# Designing an antibody Fv against a bacterial DUF4926 domain-containing protein

Target sequence: MAPLFESGKTYTFYFSQEHGDTSITGLVVSYESPLVKIETEGLTRIINCSSAYFVEAVAKKEDEDLEGEVSD

Starting Fv, with heavy and light chains each numbered sequentially: VH: EVQLVESGGGLVQPGGSLRLSCAASGFTFSTAWMHWVRQAPGKGLEWVAYIYPLVDEPYYADSVKGRFTISADTSKNTAYLQMNSLRAEDTAVYYCARLSFSVFFGGEIENYWGQGTLVTVSS VL: DIQMTQSPSSLSASVGDRVTITCRASQSIRFEVAWYQQKPGKAPKLLIYSASNLQSGVPSRFSGSRSGTDFTLTISSLQPEDFATYYCQQLLYDEPYTFGQGTKVEIK

The predicted pose of the binder on its target:
């Protein structure tokens, strides 16, 4: 089974709370489901992806060849 | 105390090159997204590039892609902007900035700007 | 690229007025909008992040809101020190961090 998070890849983690929405962007160091360890903004953080506040994590897009692309 | 100090601005002819520096202190440089933002005289703000030094991850605005290179030296806590093939429309004050991509409890966010350095591209 | 269409480009107002500035994103950017104030010769100052969160040290007369891709900065009672140029910025990761064109708030 492929891992849900790739170590060494940057993700943005989105949260929704009663007081507003927030996000954290950082480099995934490791994960042990449902916990993911990231490096961000000078800190190591552990995110509980089973929290009721967690919405989703979005990986950085792969750097792909843009030659001939028509989308903007 | 966070400080960002730009240097390296000046007068350069079209087609020339210039290298800007941003000396940073007061925070962990390797894990901060460092940005360059420019403002032409009398005009609005234009984002130029960022770098994430931890993984050497640069990203550029289309207007500068292929001509500018952002880099970081973590041993010197310094970000750089190498500007090549300069054009008159590159004339601007260039700001170095630390702009956070993460929001922490209590609503505080890292958002720090240098004083800016002027680049003038003119013959 | 994501365009941030900011309006109006300028406005004139008196001290005590309620001022509203809008930005529209060309596609969904969730809540990832910041608002800045800039005075002549100075670097921009952050006012609002994540569309509606007030930065520490910013007066409570400033507020931000979101409806879909429409974002609004409101100054509930304009003060003399609020005459400045205001910018929105999209901050969705992995996209260019495009600014709106700016709104100059001038004394009427």
């Amino acid at each position: 089974m492929a891992p849900l998070f790739e170590s060494g890849k940057t993700y943005t983690f989105y949260f929704s709370q009663e007081h507003g929405d927030t996000s954290i962007t950082g480099l995934v160091v490791s994960y042990e489901s449902p916990l993911v360890k990231i490096e961000t903004e000078g800190l190591t953080r552990i995110i509980n992806c089973s929290s009721a506040y967690f919405v989703e994590a979005v990986a950085k897009k792969e750097d792909e060849d843009l030659e001939g692309e028509v989308s903007d | 105390e966070v400080q960002l100090v730009e240097s390296g601005g000046g007068l350069v002819q079209p087609g020339g090159s210039l290298r800007l520096s941003c000396a940073a202190s007061g925070f962990t440089f390797s894990t901060a997204w460092m940005h360059w933002v420019r403002q032409a005289p009398g005009k609005g703000l234009e984002w130029v590039a960022y770098i994430y030094p931890l993984v050497d991850e640069p990203y550029y605005a289309d207007s500068v892609k292929g001509r500018f290179t952002i880099s970081a030296d973590t041993s010197k806590n310094t970000a750089y902007l190498q500007m090549n093939s300069l054009r008159a429309e590159d004339t601007a004050v260039y700001y170095c900035a630390r702009l956070s991509f993460s929001v922490f409890f209590g609503g505080e966010i890292e958002n720090y700007w240098g004083q800016g350095t002027l680049v003038t591209v003119s013959s | 690229d994501i365009q941030m269409t900011q309006s109006p480009s300028s406005l004139s107002a008196s001290v005590g007025d309620r001022v509203t500035i809008t930005c529209r994103a060309s596609q969904s950017i969730r809540f990832e909008v910041a608002w800045y104030q800039q005075k002549p010769g100075k670097a921009p100052k952050l006012l609002i992040y994540s569309a509606s969160n007030l930065q520490s040290g910013v007066p409570s007369r400033f507020s931000g809101s979101r409806s879909g891709t429409d974002f609004t900065l409101t100054i509930s009672s304009l003060q003399p020190e609020d005459f400045a140029t205001y910018y929105c910025q999209q901050l969705l990761y992995d996209e260019p961090y495009t600014f709106g064109q700016g709104t100059k708030v001038e004394i009427k």

All structures and binding outcomes here are predictions drawn from modeled interfaces, not measurements.

## Round 1: heavy Y52R and S102E, light R30G

This variant probably bound less strongly than the starting design, which remained the baseline. The substitutions added charges to CDR-H2 and CDR-H3 and removed one from CDR-L1. Neither design could be placed reliably on the target, so contacts offered no explanation.

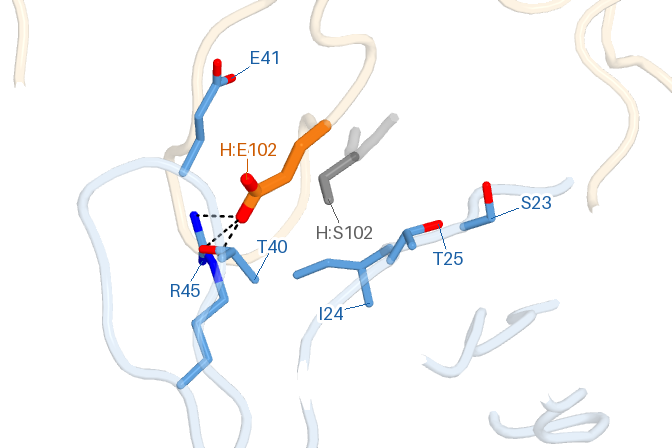
Heavy S102E near target Ile24, Thr25 and Glu41, with the old side chain gray, the new one orange and target residues blue. Each close-up shows one of several predicted models, with close polar atoms joined by dashes; the text goes by what most predictions agree on, which may be fewer bonds.

## Round 2: heavy F104Y, light E32P and D94S

Together, these were predicted to reduce affinity. CDR-H3 gained a hydroxyl while CDR-L1 and CDR-L3 each lost an acid, but the binding mode stayed uncertain.

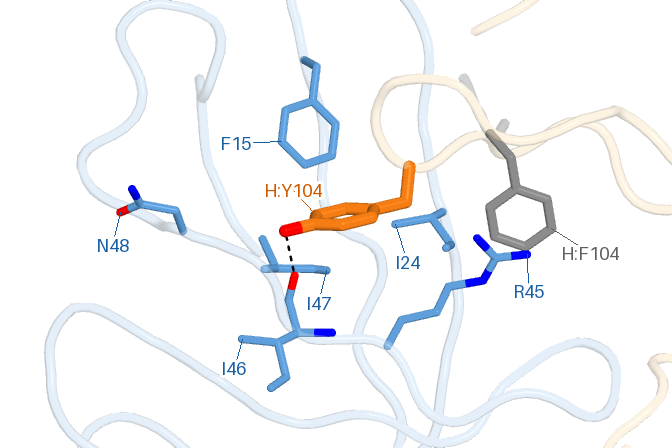
Heavy F104Y near target Phe15, Ile24 and Arg45.

## Round 3: heavy Y50R and F104W, light L92Q

Under these substitutions, predicted affinity held roughly steady. Unlike the baseline, the variant had an interpretable pose, with heavy Trp104 against target Ile24 and Arg45. Heavy Arg50 and light Gln92 found no consistent partners, and the baseline was kept.

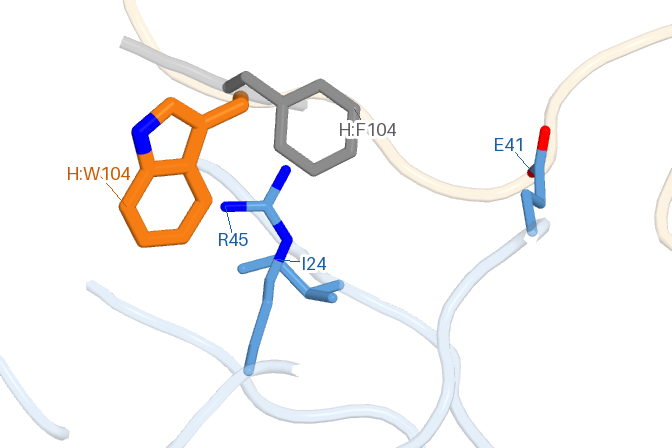
Heavy F104W with target Ile24, Glu41 and Arg45.

## Round 4: heavy V55P and F104L, light F31T

In the baseline, this combination seemed unfavorable to modeled binding. It put proline in CDR-H2 and removed aromatic rings from CDR-H3 and CDR-L1, without yielding trustworthy contacts.

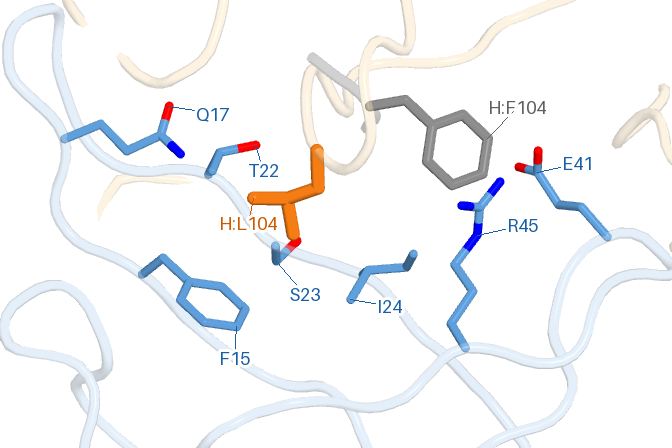
Heavy F104L near target Phe15, Ile24 and Arg45.

## Round 5: heavy E57L, light R30H and F31T

This variant's predicted binding was weaker than the baseline's. CDR-H2 traded an acid for a hydrophobic residue and CDR-L1 received smaller side chains. The pose again remained unresolved.

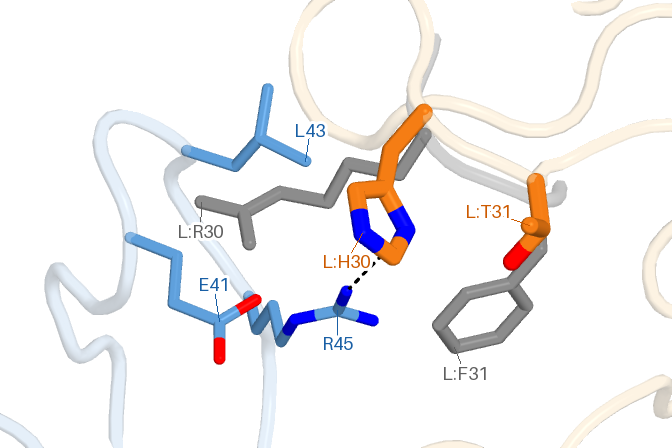
Light R30H and F31T near target Glu41, Leu43 and Arg45.

## Round 6: heavy Y52Q, R98L and S102A

This variant was expected to bind less strongly. It lost a ring from CDR-H2 and two polar groups from CDR-H3, but the models were too uncertain to show which mattered.

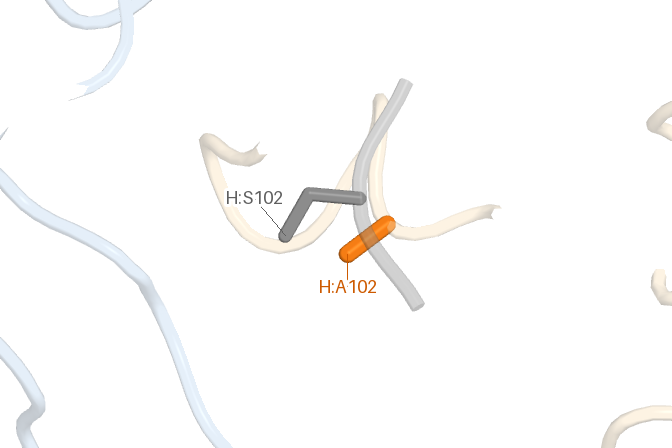
Heavy S102A, with no target residue near enough to draw.

## Round 7: heavy R98S and S102R, light F31Q

This set was affinity-reducing in the prediction. Shifting an arginine along CDR-H3 and making light position 31 polar produced no dependable interface, and the starting design stayed the baseline.

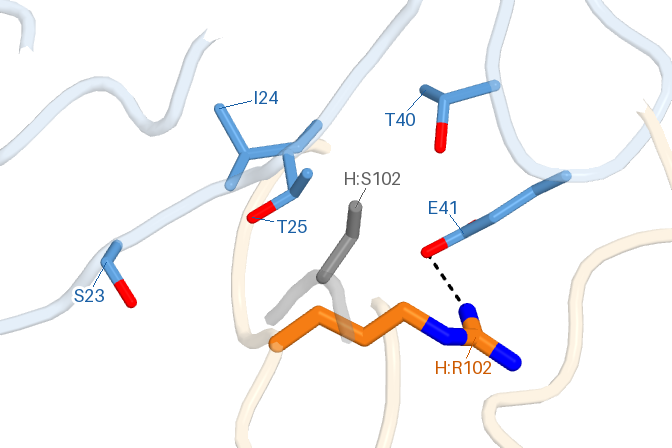
Heavy S102R near target Ile24, Thr25 and Glu41.

## Round 8: heavy F101Q, F104L and F105L

Under these CDR-H3 substitutions, predicted affinity went up, and the variant became the baseline. A defined pose emerged. Heavy Gln101 lay against target Thr25, its backbone hydrogen-bonding to Thr25 and Glu41. Heavy Leu104 touched target Ile24, while heavy Leu105 met target His19, Gly20 and Thr22.

Shedding three bulky rings may have let the loop settle against the target's strands. F104L had also appeared in the weaker round 4 variant, so it was no guarantee of improvement.

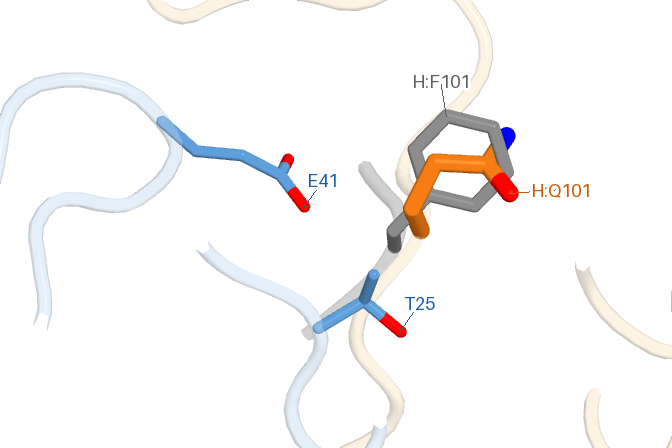
Heavy F101Q with target Thr25 and Glu41.

## Round 9: heavy Y50H and S102Q, light R30L

These substitutions appeared highly unfavorable to predicted binding. In the baseline, heavy Tyr50 hydrogen-bonded to target Lys60, and heavy Ser102 touched target Ile24 while hydrogen-bonding to Glu41 and the Thr25 backbone. Light Arg30 rested on target Tyr14 and formed a salt bridge with Glu56.

The variant had no reliable pose. Leucine could not supply that salt bridge, and glutamine may have been too long for position 102.

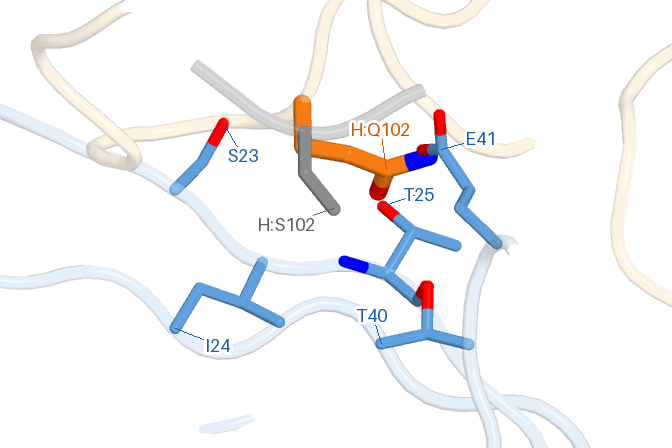
Heavy S102Q near target Ile24, Thr25 and Glu41.

## Round 10: heavy Y52F, P58V and S102V

This variant's modeled binding was stronger than the baseline's, and it was carried forward. In CDR-H2, heavy Tyr52 had hydrogen-bonded to the target Glu39 backbone, whereas Phe52 packed against target Leu27. Heavy Val102 gave up serine's hydrogen bonds but lay against target Ile24 and Glu41. Position 58 made no persistent contact in either form.

Elsewhere, heavy Glu57 gained a salt bridge to target Lys60 as heavy Tyr50 lost its hydrogen bond there. Heavy Thr31 shifted its packing from target Glu41 to Thr40 and lost a hydrogen bond. Nonpolar contact with the target's Leu27 and Ile24 plausibly helped offset the lost bonds.

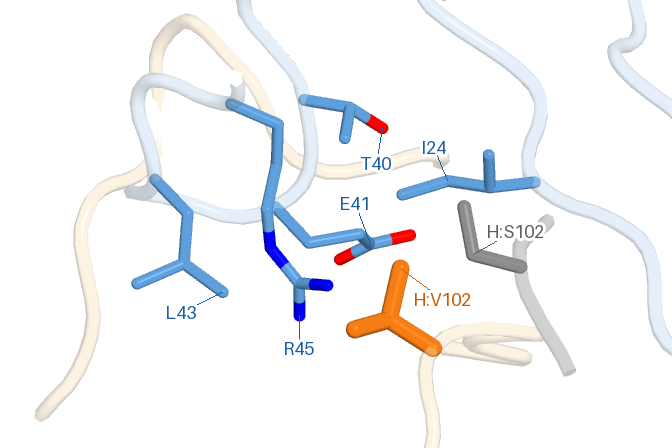
Heavy S102V with target Ile24, Thr40 and Glu41.

## Round 11: heavy T31A, Y50D and F52L

This variant probably bound far less strongly, and its placement became uncertain. Heavy Thr31 in CDR-H1 had touched target Thr40 and hydrogen-bonded to the backbones of Glu41 and Gly42. Alanine lacked its hydroxyl, and leucine may have covered target Leu27 less well than heavy Phe52. Heavy Tyr50 had only grazed target Lys60.

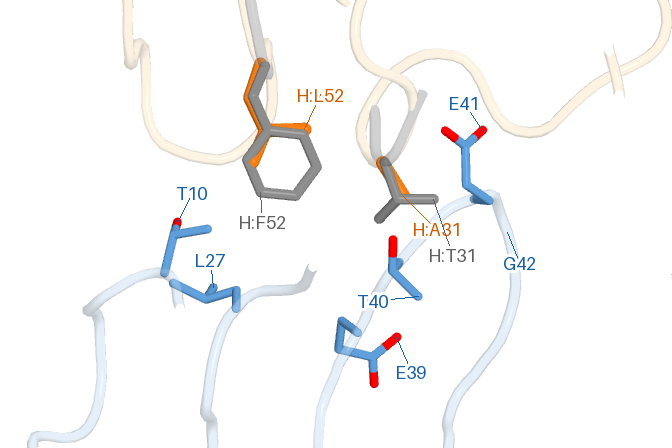
Heavy T31A and F52L near target Leu27, Thr40, Glu41 and Gly42.

## Round 12: heavy W33G and F52M, light Y93H

The combination was predicted to be sharply affinity-reducing. Heavy Trp33 and light Tyr93 had both covered target Thr10 and Thr25, with Tyr93 also reaching Lys60, while heavy Phe52 met target Leu27. No credible pose remained, perhaps because so much aromatic surface had been removed from the target's strand face.

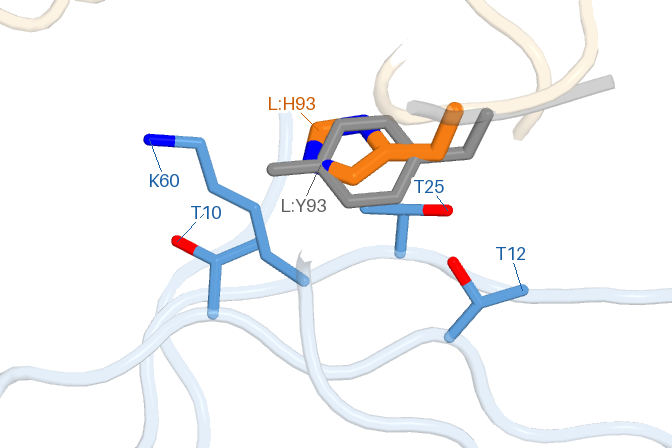
Light Y93H near target Thr10, Thr12, Thr25 and Lys60.

## Round 13: heavy T31S, light E32N and N53R

With these substitutions, predicted affinity rose markedly, giving a new baseline. Heavy Ser31 kept threonine's contacts and added a hydrogen bond to the target Glu41 backbone. Light Glu32 had hydrogen-bonded to target Ser23, whereas Asn32 only brushed Ser23 and Tyr14. Light Arg53 in CDR-L2 made slight contact with target His19, where asparagine had made no stable contact.

CDR-H3 also engaged more closely. Heavy Gln101 and Val103 gained backbone-to-backbone hydrogen bonds with target Thr25 and Ser23, respectively, and heavy Leu104 regained contact with Ile24. This strand-like pairing, and less negative charge facing an acidic target, may explain the gain, though no substitution was isolated.

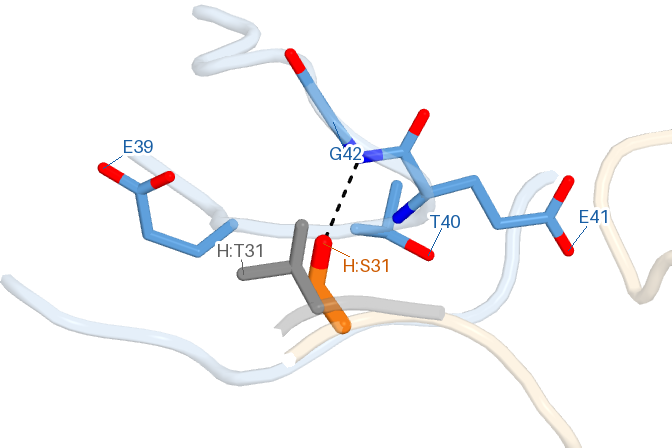
Heavy T31S with target Thr40, Glu41 and Gly42.

## Round 14: heavy L54V and S100V, light D94L

In the models, these changes seemed very unfavorable to binding. Heavy Leu54 had touched target Leu27, and heavy Ser100 had hydrogen-bonded to target Glu41. Light Asp94 had formed a salt bridge with target Lys60 and hydrogen bonds with Lys61. Nonpolar replacements could not reproduce the polar side-chain interactions, which may be why the pose became unreliable.

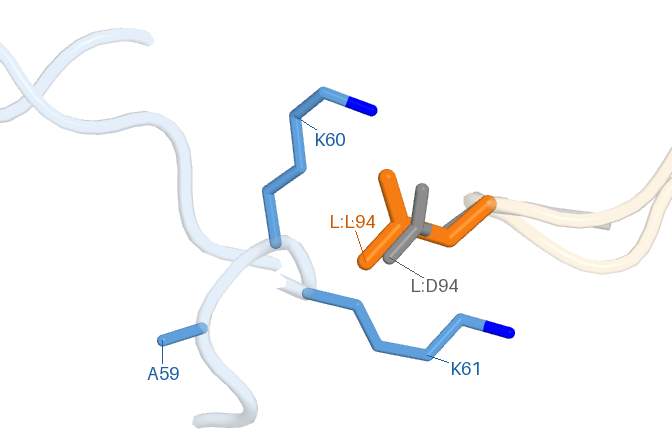
Light D94L near target Ala59, Lys60 and Lys61.

## Round 15: heavy W33L and V102H, light F31Y

This variant's computed binding was much weaker than the baseline's, with no settled orientation. Heavy Trp33 had spanned target Thr10, Thr25 and Glu41, and heavy Val102 had fitted against Ile24 and Glu41. Light Phe31 had contacted target Tyr14, Asp21, Thr22 and Ser23. Leucine offered less surface than tryptophan, while histidine and tyrosine may have crowded their sites.

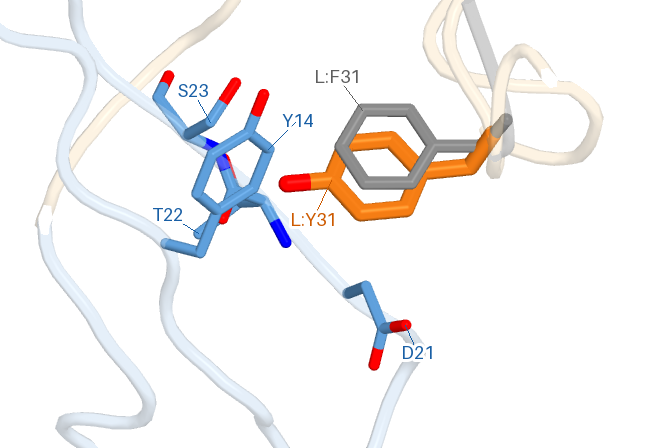
Light F31Y near target Tyr14, Asp21, Thr22 and Ser23.

## Round 16: heavy S31A and L105F, light R30A

This variant was expected to bind far less strongly and could not be positioned with confidence. The alanines removed the heavy Ser31 hydroxyl beside target Glu41 and Gly42, and the light Arg30 charge that paired with target Glu56. Phenylalanine may also have fitted poorly where heavy Leu105 had nestled against target Gln17, His19, Gly20 and Thr22.

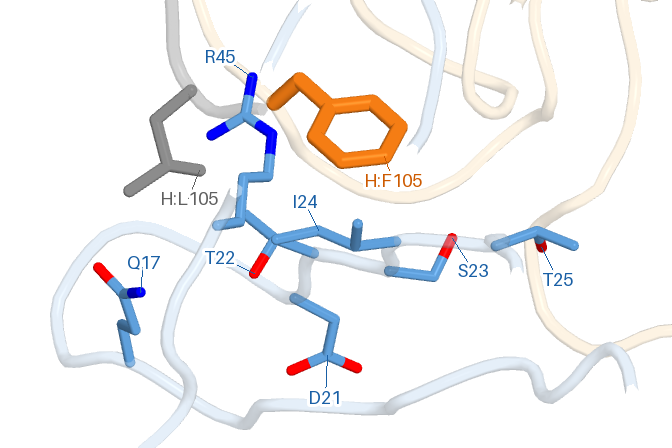
Heavy L105F near target Gln17, Thr22 and Ile24.

## Round 17: heavy Y50Q, Y59F and R98V

These substitutions were strongly affinity-reducing in the prediction, and left the pose undefined. Heavy Tyr50 and Tyr59 had made little or no target contact, but heavy Arg98 had formed a salt bridge with target Glu41. Losing that charge pair was a plausible cause, although the tyrosines might have supported the loops.

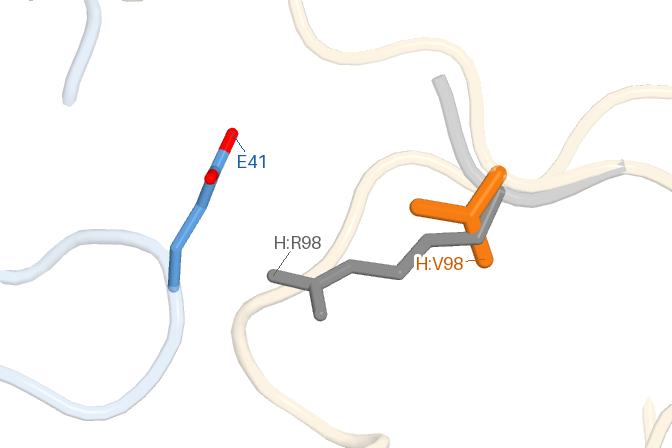
Heavy R98V near target Glu41.

## Round 18: heavy S31T, E57D and Q101F

Under this combination, predicted affinity fell steeply, although most contacts survived. Heavy Thr31 matched serine's interactions, showing that the hydrogen bond added in round 13 was not unique to serine. Heavy Phe101 kept the backbone pairing with target Thr25. Heavy Asp57 formed a salt bridge with target Lys60 but lost glutamate's hydrogen bond to Thr10, and heavy Trp33 also lost contact with Thr10. These modest differences did not fully explain the drop.

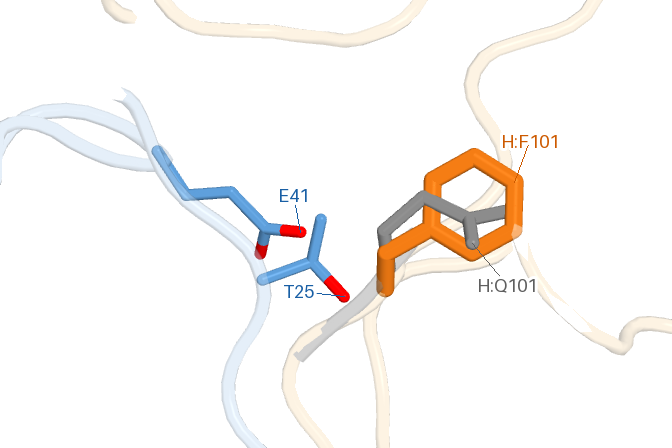
Heavy Q101F with target Thr25 and Glu41.

## The final design and the target's preferences

The round 13 variant was best overall, with a confidently modeled interface and far stronger predicted binding than the start. It carried heavy T31S, Y52F, P58V, F101Q, S102V, F104L and F105L, with light E32N and N53R.

Final sequence: VH: EVQLVESGGGLVQPGGSLRLSCAASGFTFSSAWMHWVRQAPGKGLEWVAYIFPLVDEVYYADSVKGRFTISADTSKNTAYLQMNSLRAEDTAVYYCARLSQVVLLGGEIENYWGQGTLVTVSS VL: DIQMTQSPSSLSASVGDRVTITCRASQSIRFNVAWYQQKPGKAPKLLIYSASRLQSGVPSRFSGSRSGTDFTLTISSLQPEDFATYYCQQLLYDEPYTFGQGTKVEIK

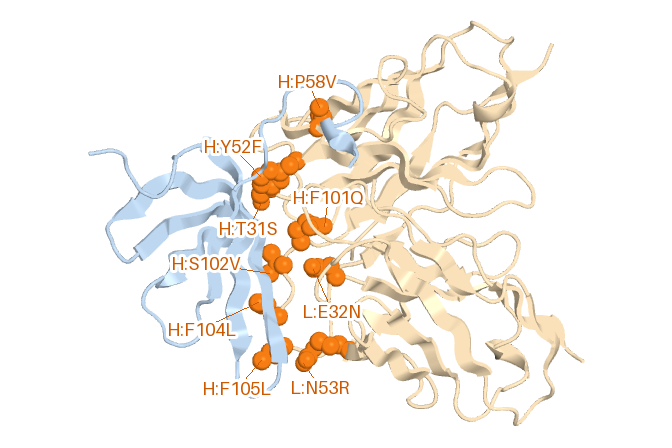
The final complex, with the target pale blue, the binder pale orange and substituted side chains as orange spheres.

The predictions favored a CDR-H3 that paired its backbone with target Ser23 and Thr25, using heavy Gln101, a compact Val102 beside target Ile24, and leucines at 104 and 105. Around it, they favored aromatic cover from heavy Trp33 and light Tyr93 over target Thr10 and Thr25, and from light Phe31 near target Tyr14. Target Leu27 suited the nonpolar heavy Phe52, Leu54 and Val55.

Polar sites called for complementary partners. Target Glu41 was met by heavy Arg98 and Ser100, with a small hydroxyl residue at heavy 31 along the adjoining backbone. Target Glu56 paired with light Arg30, and target Lys60 and Lys61 with light Asp94 and Glu95.

The predictions argued against removing these charges and hydroxyls, shrinking the contacting aromatics, enlarging heavy position 102, or restoring phenylalanine at heavy 101 or 105. Because every round combined substitutions, each preference remained an inference.